# Antibody substitutions at the surface of acyl carrier protein

The target is acyl carrier protein: MAATQEEIVEGLAEIVNEIAGIPTEDVQLDKSFTDDLDVDSLSMVEVVVAAEERFDVKIPDEDVKNLKTVGDAADYILKHQA

The starting antibody Fv, numbered sequentially along each chain, is: VH: QVQLVQSGAEVKKPGASVKVSCKASGYTFTDYRINWMRQAPGQGLEWMGWINNKNGRTTYADKFQGRVTFTLDTSISTAYMELSRLRSDDTAVYYCAREESEDSGHWLDYWGQGTLVTVSS VL: DVVMTQSPLSLPVTLGQPASISCRSSQSLDEEFLRLYLHWYLQKPGQSPQLLIYLLSKRFSGVPDRFSGSGSGTDFTLKISRVEAEDVGVYYCMQSFTNPYTFGQGTKLEIK

Co-folded model of the target and the binder:
């Protein structure tokens, strides 16, 4: 079943917290994963893999570089959940 | 125009602490991380960690965890590095550097002039 | 930790000749999901390090075009097409793919 935006952001917050230790309340739509949330590049690999599994989506490497903020990632997942 | 000016040389005894300042100018201080490195005499560069000036979050290299603290005073655009329980092998030049980022990449574009800390009995 | 290994550690060069410095990482810096983050610094005698090349191959402001960076996977190279006297110093590669950031041991370039 397709997740709502709210469910996707909550899931991303849980994933980022588990992998990088960032408080879930810090994971907001306008925040950059690497610059605002301080997720290093290696940890971003794990976040992408976890998001693909959790939301049943594929995120090709060429698209990952365009997912700079939590909002970018949420929009992508919303669009590609089918 | 971007400039990082560090505090002057320090001589300390084993067991003491040192606090090095790094005053930034020519840019919006809170938009960047500040990294700290050191270089022992005749040796290479060693990364100590960074502080994110936007949110105060810090990362320390494992070697320094528990002995080093990074802090900020944003009202005067200054970063601080404090190293405690000093020992003779902490003798080094300590550098601050601004971290720029692009597309998830991070690099150190401007460096302070260095601060010599000498630890001797 | 990602270990960065430079070679050679000492590089005597004749003025006007090319120079090449190698940097090897203990793990790949260009994984399928992430972009490679390797940078080069020069520390001239008595000075702080200064940025030369960032993001593998981009020259920092004011850096002459005789400096170029390249590489992939675990093998990276800094090239100087024609060495000038002002190029003397110690060159360091650095990775920022993951914490802790790590530097190579340094390559001392000298004019012979």

Every structure and change in binding described here is a computational prediction, unconfirmed by measurement.

## Polar contacts in the heavy-chain loops and CDR-L3

Say we engineer heavy-chain p.Asp103Leu into the starting design: gain, loss, or no real change in binding? A large predicted loss. Asp103, in CDR-H3, forms a salt bridge with target Lys68. Leucine has no charge to offer that lysine, which may be why the variant cannot be reliably placed on the target.

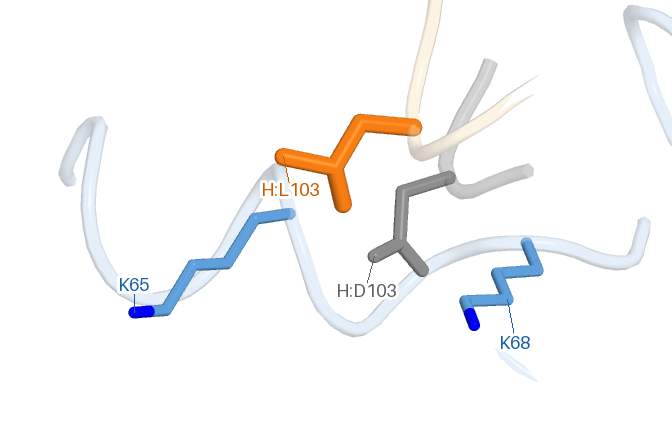
Heavy-chain p.Asp103Leu near target Lys65 and Lys68, with the old side chain gray, the new one orange and target residues blue. The close-ups each come from a single predicted structure, whose polar contacts are dashed; a bond that most other predictions lack is treated as absent in the text.

Does heavy-chain p.Asn52Tyr cost us anything? Yes, predicted binding falls sharply. In CDR-H2, Asn52 hydrogen-bonds to target Asp38 and the backbone of target Asp35. The tyrosine complex is uncertain, but a bulky ring probably cannot reproduce the small amide's close fit.

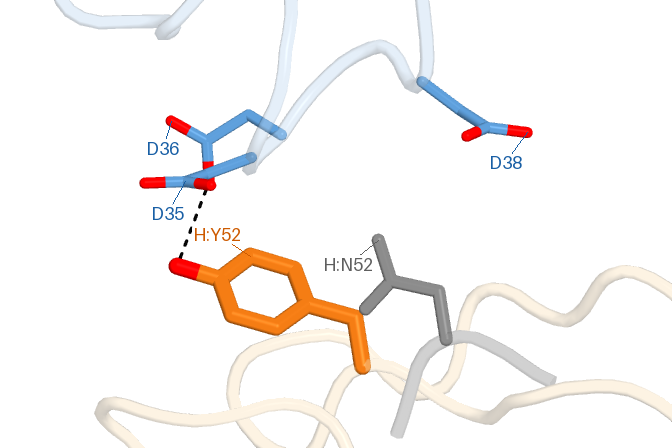
Heavy-chain p.Asn52Tyr beside target Asp35, Asp36 and Asp38.

Is heavy-chain p.Arg33Asn with light-chain p.Asn99Arg a gain, a loss or neutral? A computed loss. Heavy-chain Arg33, in CDR-H1, makes a salt bridge with target Asp38 and a hydrogen bond to the target Thr34 backbone. Light-chain Asn99, in CDR-L3, bonds through its backbone to target Asp40. No dependable structure emerges, and either substitution could be responsible.

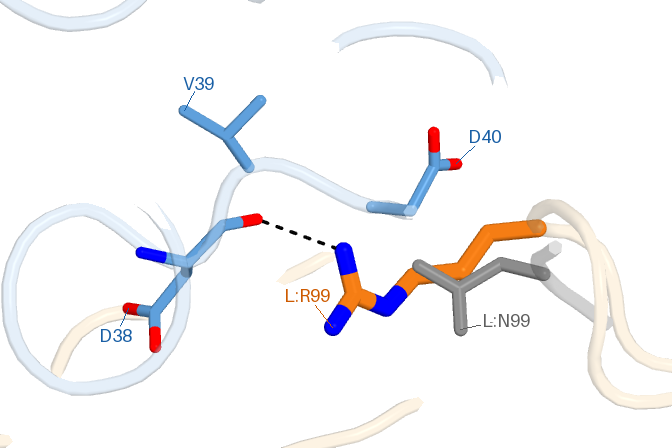
Light-chain p.Asn99Arg with target Asp38, Val39 and Asp40.

## CDR-H3, CDR-L1 and their neighbors

Would heavy-chain p.Ser104Phe make binding worse or better? Better, by prediction, and this becomes the working design. Ser104 offers only a backbone hydrogen bond to target Ser41. Phenylalanine keeps it and lays its ring against target Thr34, Met44, Lys65 and Lys68. Burying nonpolar surface, which even lysine has along its stem, likely explains the gain.

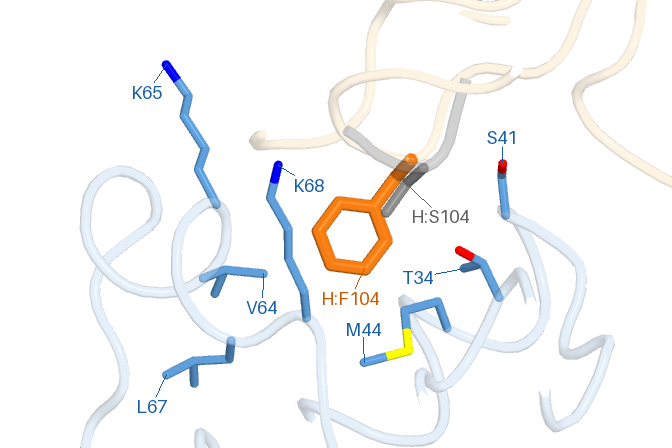
Heavy-chain p.Ser104Phe among target Thr34, Ser41, Met44, Val64, Lys65, Leu67 and Lys68.

Would light-chain p.Phe33Ile bind more weakly than the working design, or more strongly? Probably neither, as the predictions are roughly equal. This CDR-L1 phenylalanine touches target Val45, Val48, Asp61 and Val64, while isoleucine reaches only Asp61 and Val64. The ring's extra reach seems to add little here, and the working design stays unchanged.

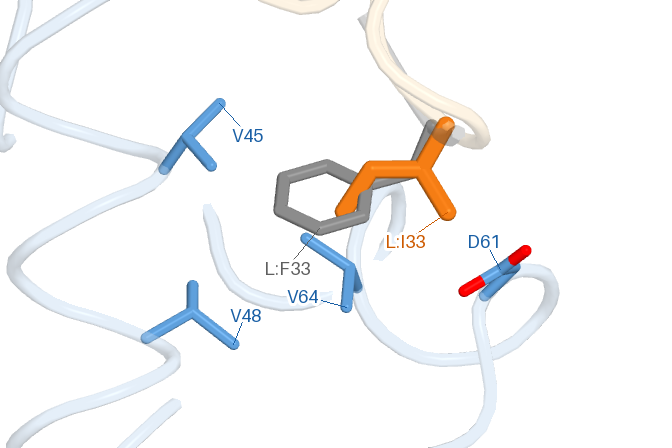
Light-chain p.Phe33Ile with target Val45, Val48, Asp61 and Val64.

What is the effect of heavy-chain p.Trp50Ser plus p.Asp103Gly? Negative, the prediction says. Trp50, in CDR-H2, rests against target Asp38, and Asp103 pairs with target Lys68. The small replacements presumably give up both packing and charge pairing, although the variant's binding geometry is unresolved.

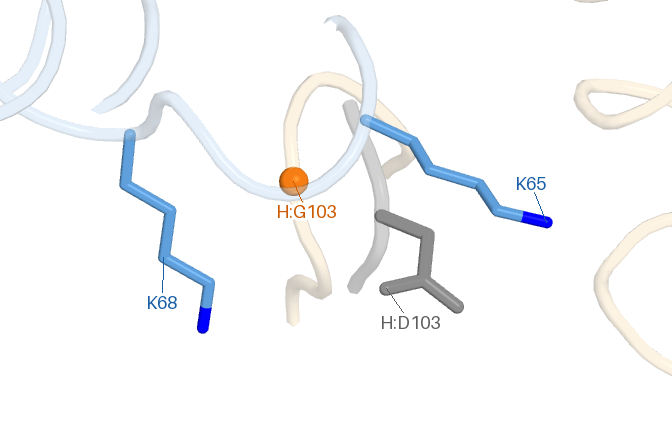
Heavy-chain p.Asp103Gly near target Lys65 and Lys68.

Say we introduce heavy-chain p.Phe104Tyr and light-chain p.Tyr101His: does binding rise, fall or hold? It is predicted to fall. Heavy-chain Tyr104 adds hydrogen bonds to the backbone of target Val64 and Leu67, but loses the packing against target Lys65 and Lys68. Light-chain position 101 has no persistent target contact with either residue, though it could matter indirectly. Extra hydrogen bonds do not guarantee an improvement.

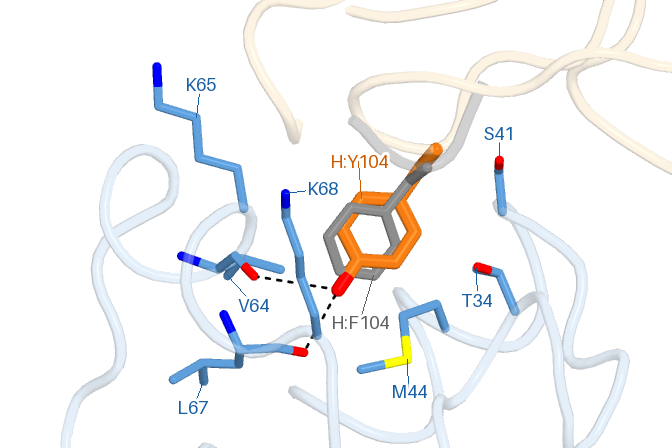
Heavy-chain p.Phe104Tyr among target Thr34, Ser41, Met44, Val64, Lys65, Leu67 and Lys68.

## Around target Asp38 and Ser41

Is there a price for heavy-chain p.Asn52Arg with light-chain p.Glu31Val? Yes, a steep one in predicted binding. In the working design, heavy-chain Asn52 bonds to target Asp35 and Asp38, and light-chain Glu31 leans on target Val45. The variant has no trustworthy modelled arrangement. Arginine's charge suits an acidic patch, but like tyrosine it may be too large here; the valine could also contribute.

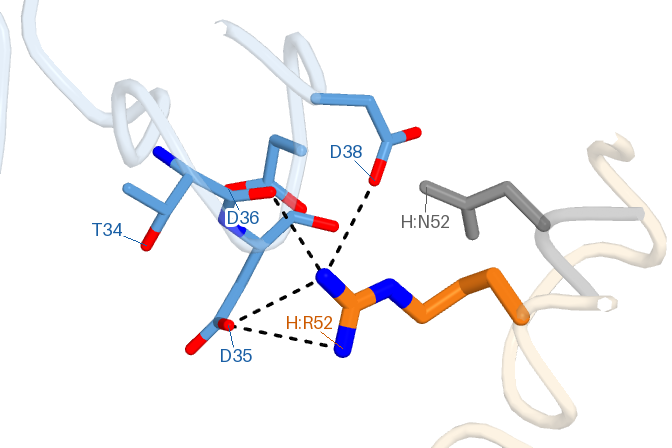
Heavy-chain p.Asn52Arg beside target Thr34, Asp35, Asp36 and Asp38.

Should heavy-chain p.Arg33Ala count as a gain, a loss or neutral? A large computed loss. Alanine can supply neither the salt bridge to target Asp38 nor the side-chain hydrogen bond to the target Thr34 backbone, and the complex becomes uncertain. Because this substitution stands alone, it points directly to the arginine's importance.

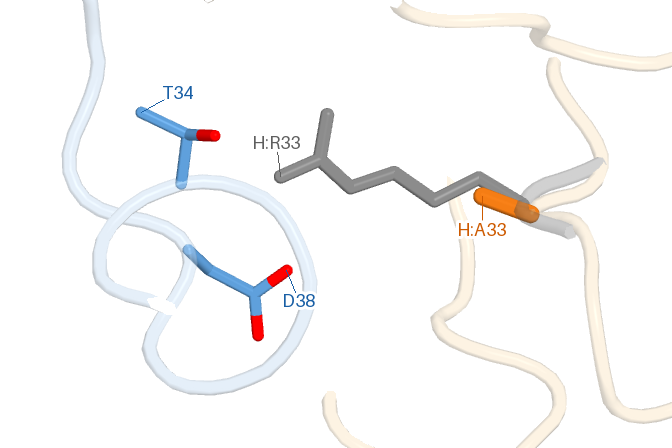
Heavy-chain p.Arg33Ala laid onto the earlier design's pose, with target Thr34 and Asp38.

Would light-chain p.Leu34Met with p.Tyr37Asn make a worse binder or a better one? A far better one, by prediction, and both enter the working design. Tyr37 sits against target Ser41, whereas Asn37 hydrogen-bonds to it. Leu34 presses on target Ser41 and Val45, whereas Met34 only grazes them and target Leu42. Nearby, light-chain Phe33 trades contact with target Asp61 for Ser41. A small polar partner may suit that serine, but neither substitution can take sole credit.

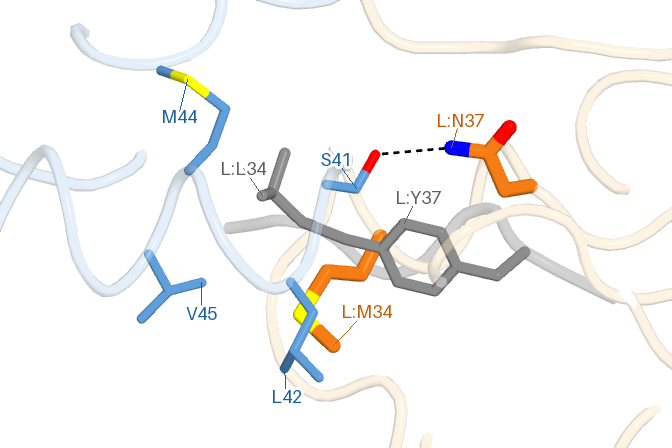
Light-chain p.Leu34Met and p.Tyr37Asn with target Ser41, Leu42, Met44 and Val45.

Would heavy-chain p.Arg33Asn with light-chain p.Asn37Tyr weaken or strengthen binding? It is expected to weaken it greatly. The variant removes the arginine that holds target Thr34 and Asp38, along with the asparagine that bonds to target Ser41. Both losses plausibly matter, though no reliable complex shows what the replacements do.

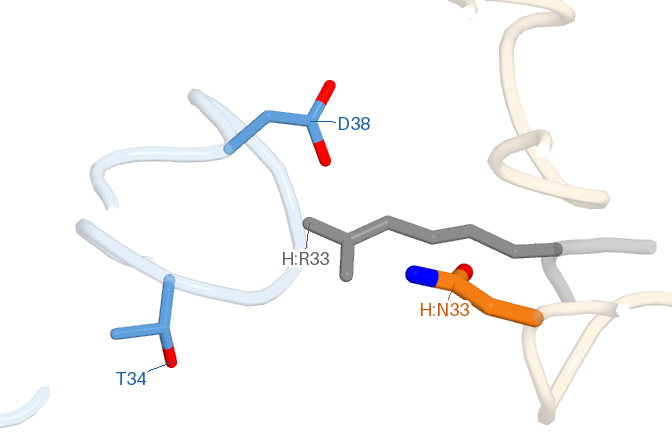
Heavy-chain p.Arg33Asn near target Thr34 and Asp38.

## CDR-H2 and CDR-L3 along the acidic stretch

What do heavy-chain p.Lys54Asn and light-chain p.Thr98Arg do to predicted binding? Harm, and a great deal of it. Heavy-chain position 54 loses its salt bridge with target Asp36 and finds no lasting replacement. Light-chain position 98 turns a hydrogen bond with target Asp40 into a salt bridge, keeps touching target Leu42 and adds a bond to target Ser43. Either the lysine outweighs these additions or the arginine is less comfortable than it looks.

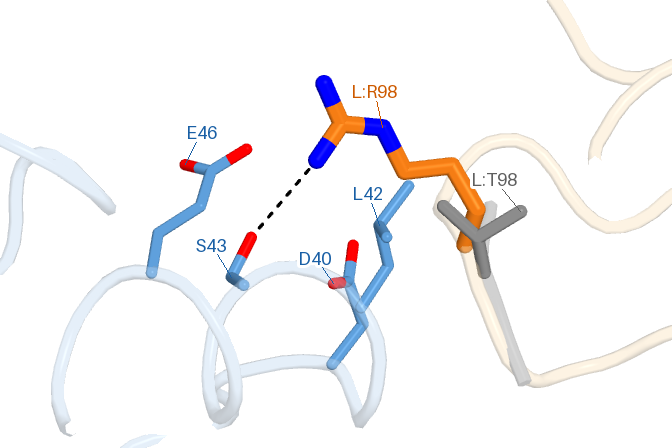
Light-chain p.Thr98Arg with target Asp40, Leu42, Ser43 and Glu46.

Suppose we combine heavy-chain p.Asn55Lys and light-chain p.Asn99Thr: gain, loss or no change? A predicted loss. Heavy-chain Asn55 hydrogen-bonds to target Asp38 and the target Asp36 backbone, while lysine pairs with target Asp26 instead. Light-chain Thr99 preserves the backbone bond to target Asp40, making the lysine the likelier, though unproven, cause.

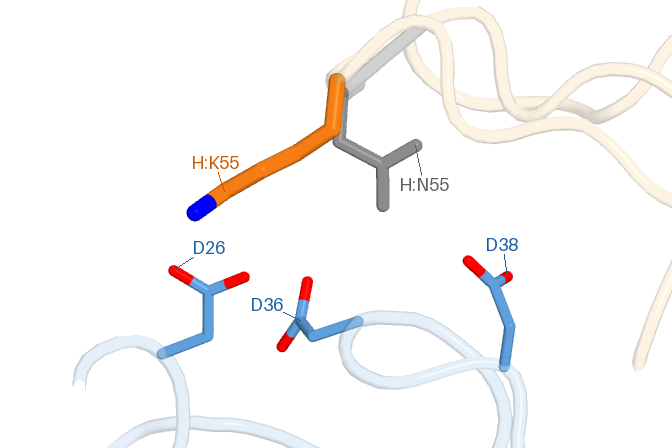
Heavy-chain p.Asn55Lys with target Asp26, Asp36 and Asp38.

Do heavy-chain p.Asn55Lys and p.Glu100Arg cost us anything? Yes, modelled binding drops a long way. The Asn55 hydrogen bonds disappear again, and this time the lysine lies near target Lys31, where like charges may repel. Heavy-chain position 100 makes no stable target contact before or after, so contacts cannot explain its share.

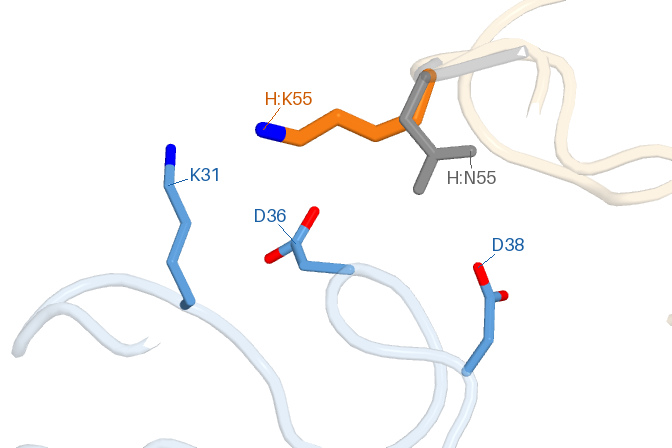
Heavy-chain p.Asn55Lys with target Lys31, Asp36 and Asp38.

## The loops around target Ser41 and Val45

How should we class light-chain p.Glu31Asn with p.Phe33Ile: gain, loss or neutral? Neutral in the prediction, so neither is kept. Asn31 removes a negative charge near target Asp61 but only brushes that residue and target Val45. Ile33 retains the phenylalanine's contacts with target Ser41 and Val64 while losing Met44 and Val45. Reduced repulsion and reduced packing may cancel.

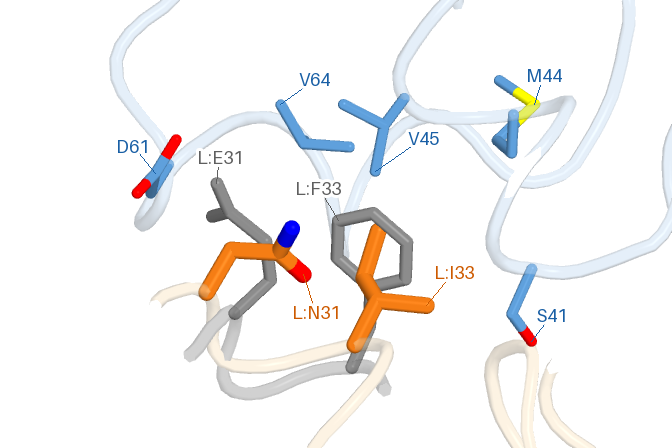
Light-chain p.Phe33Ile and p.Glu31Asn with target Ser41, Met44, Val45, Asp61 and Val64.

Would light-chain p.Phe33Ile alone now make binding worse or better? Better, as computed, and it joins the working design. Isoleucine keeps the ring's contacts with target Ser41, Met44, Val45 and Val64, reaches target Lys65 and hydrogen-bonds through its backbone to Ser41. Light-chain Glu31 also settles against target Val45, and light-chain Met34 against target Leu42. Given the earlier neutral results, the benefit seems to depend on its light-chain neighbors: the Met34 and Asn37 pair in place, and Glu31 retained.

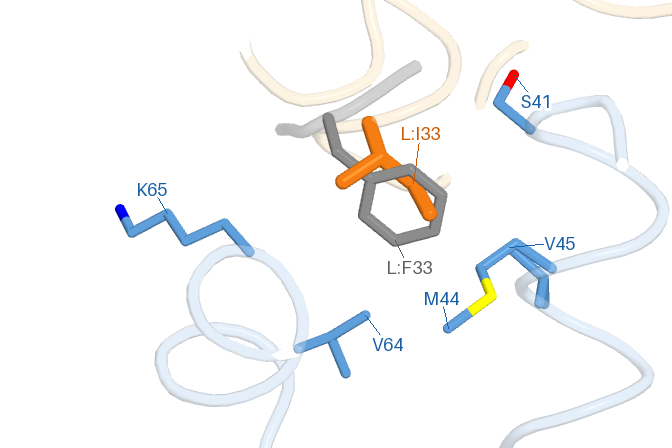
Light-chain p.Phe33Ile among target Ser41, Met44, Val45, Val64 and Lys65.

Would heavy-chain p.His106Gln with light-chain p.Phe97Gln bind more weakly or more strongly? Much more weakly, by prediction. Heavy-chain His106 hydrogen-bonds to target Thr34 and Asp35, whereas glutamine merely skims target Thr34 and Ser41. Light-chain Gln97 keeps the backbone pairing with target Ser41 and Leu42, but light-chain Ile33 loses its bond to Ser41. The missing histidine bonds are a plausible cause, though the substitutions are not tested separately.

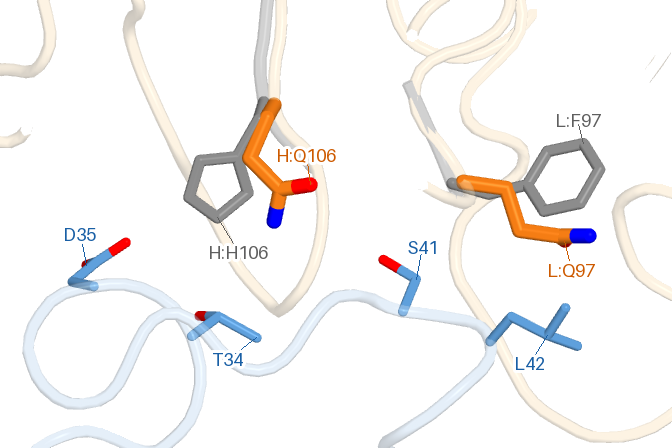
Light-chain p.Phe97Gln and heavy-chain p.His106Gln with target Thr34, Asp35, Ser41 and Leu42.

## The whole interface

The best design overall carries heavy-chain p.Ser104Phe and light-chain p.Phe33Ile, p.Leu34Met and p.Tyr37Asn. It is predicted to bind far better than the start, and its interface is modelled with confidence.

Its sequence is: VH: QVQLVQSGAEVKKPGASVKVSCKASGYTFTDYRINWMRQAPGQGLEWMGWINNKNGRTTYADKFQGRVTFTLDTSISTAYMELSRLRSDDTAVYYCAREESEDFGHWLDYWGQGTLVTVSS VL: DVVMTQSPLSLPVTLGQPASISCRSSQSLDEEIMRLNLHWYLQKPGQSPQLLIYLLSKRFSGVPDRFSGSGSGTDFTLKISRVEAEDVGVYYCMQSFTNPYTFGQGTKLEIK

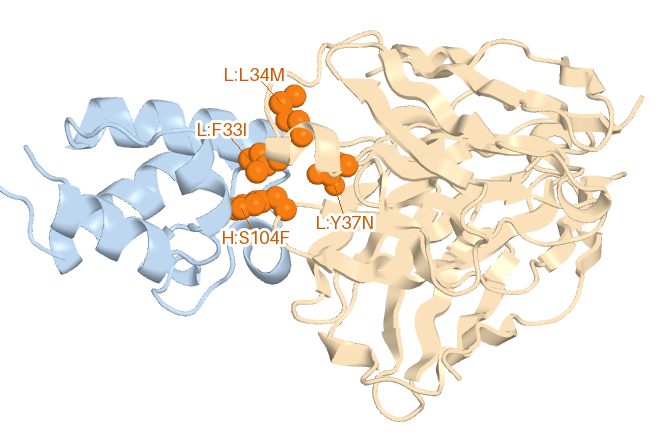
The final complex, with the target pale blue, the binder pale orange and side chains that differ from the start as orange spheres.

Along the target's acidic stretch, the predictions favor precisely placed polar partners. Heavy-chain Arg33 and Arg57 pair with target Asp38, and heavy-chain Lys54 with target Asp36. Heavy-chain Asn52, Asn55 and His106 supply hydrogen bonds, while heavy-chain Asp103 offers a negative charge to target Lys68.

Around target Met44 and Val45, they favor nonpolar side chains: phenylalanine at heavy-chain 104, and isoleucine at light-chain 33 alongside light-chain Met34. Target Ser41 is best served by hydrogen bonds from light-chain Asn37 and the nearby light-chain backbone, and target Asp40 by light-chain Thr98.

They argue against shortening heavy-chain Arg33, enlarging heavy-chain Asn52 or removing the charge of heavy-chain Asp103. They also discourage adding positive charge simply because the target is acidic: every variant with a new lysine or arginine is predicted to bind worse, although each carries a second substitution too.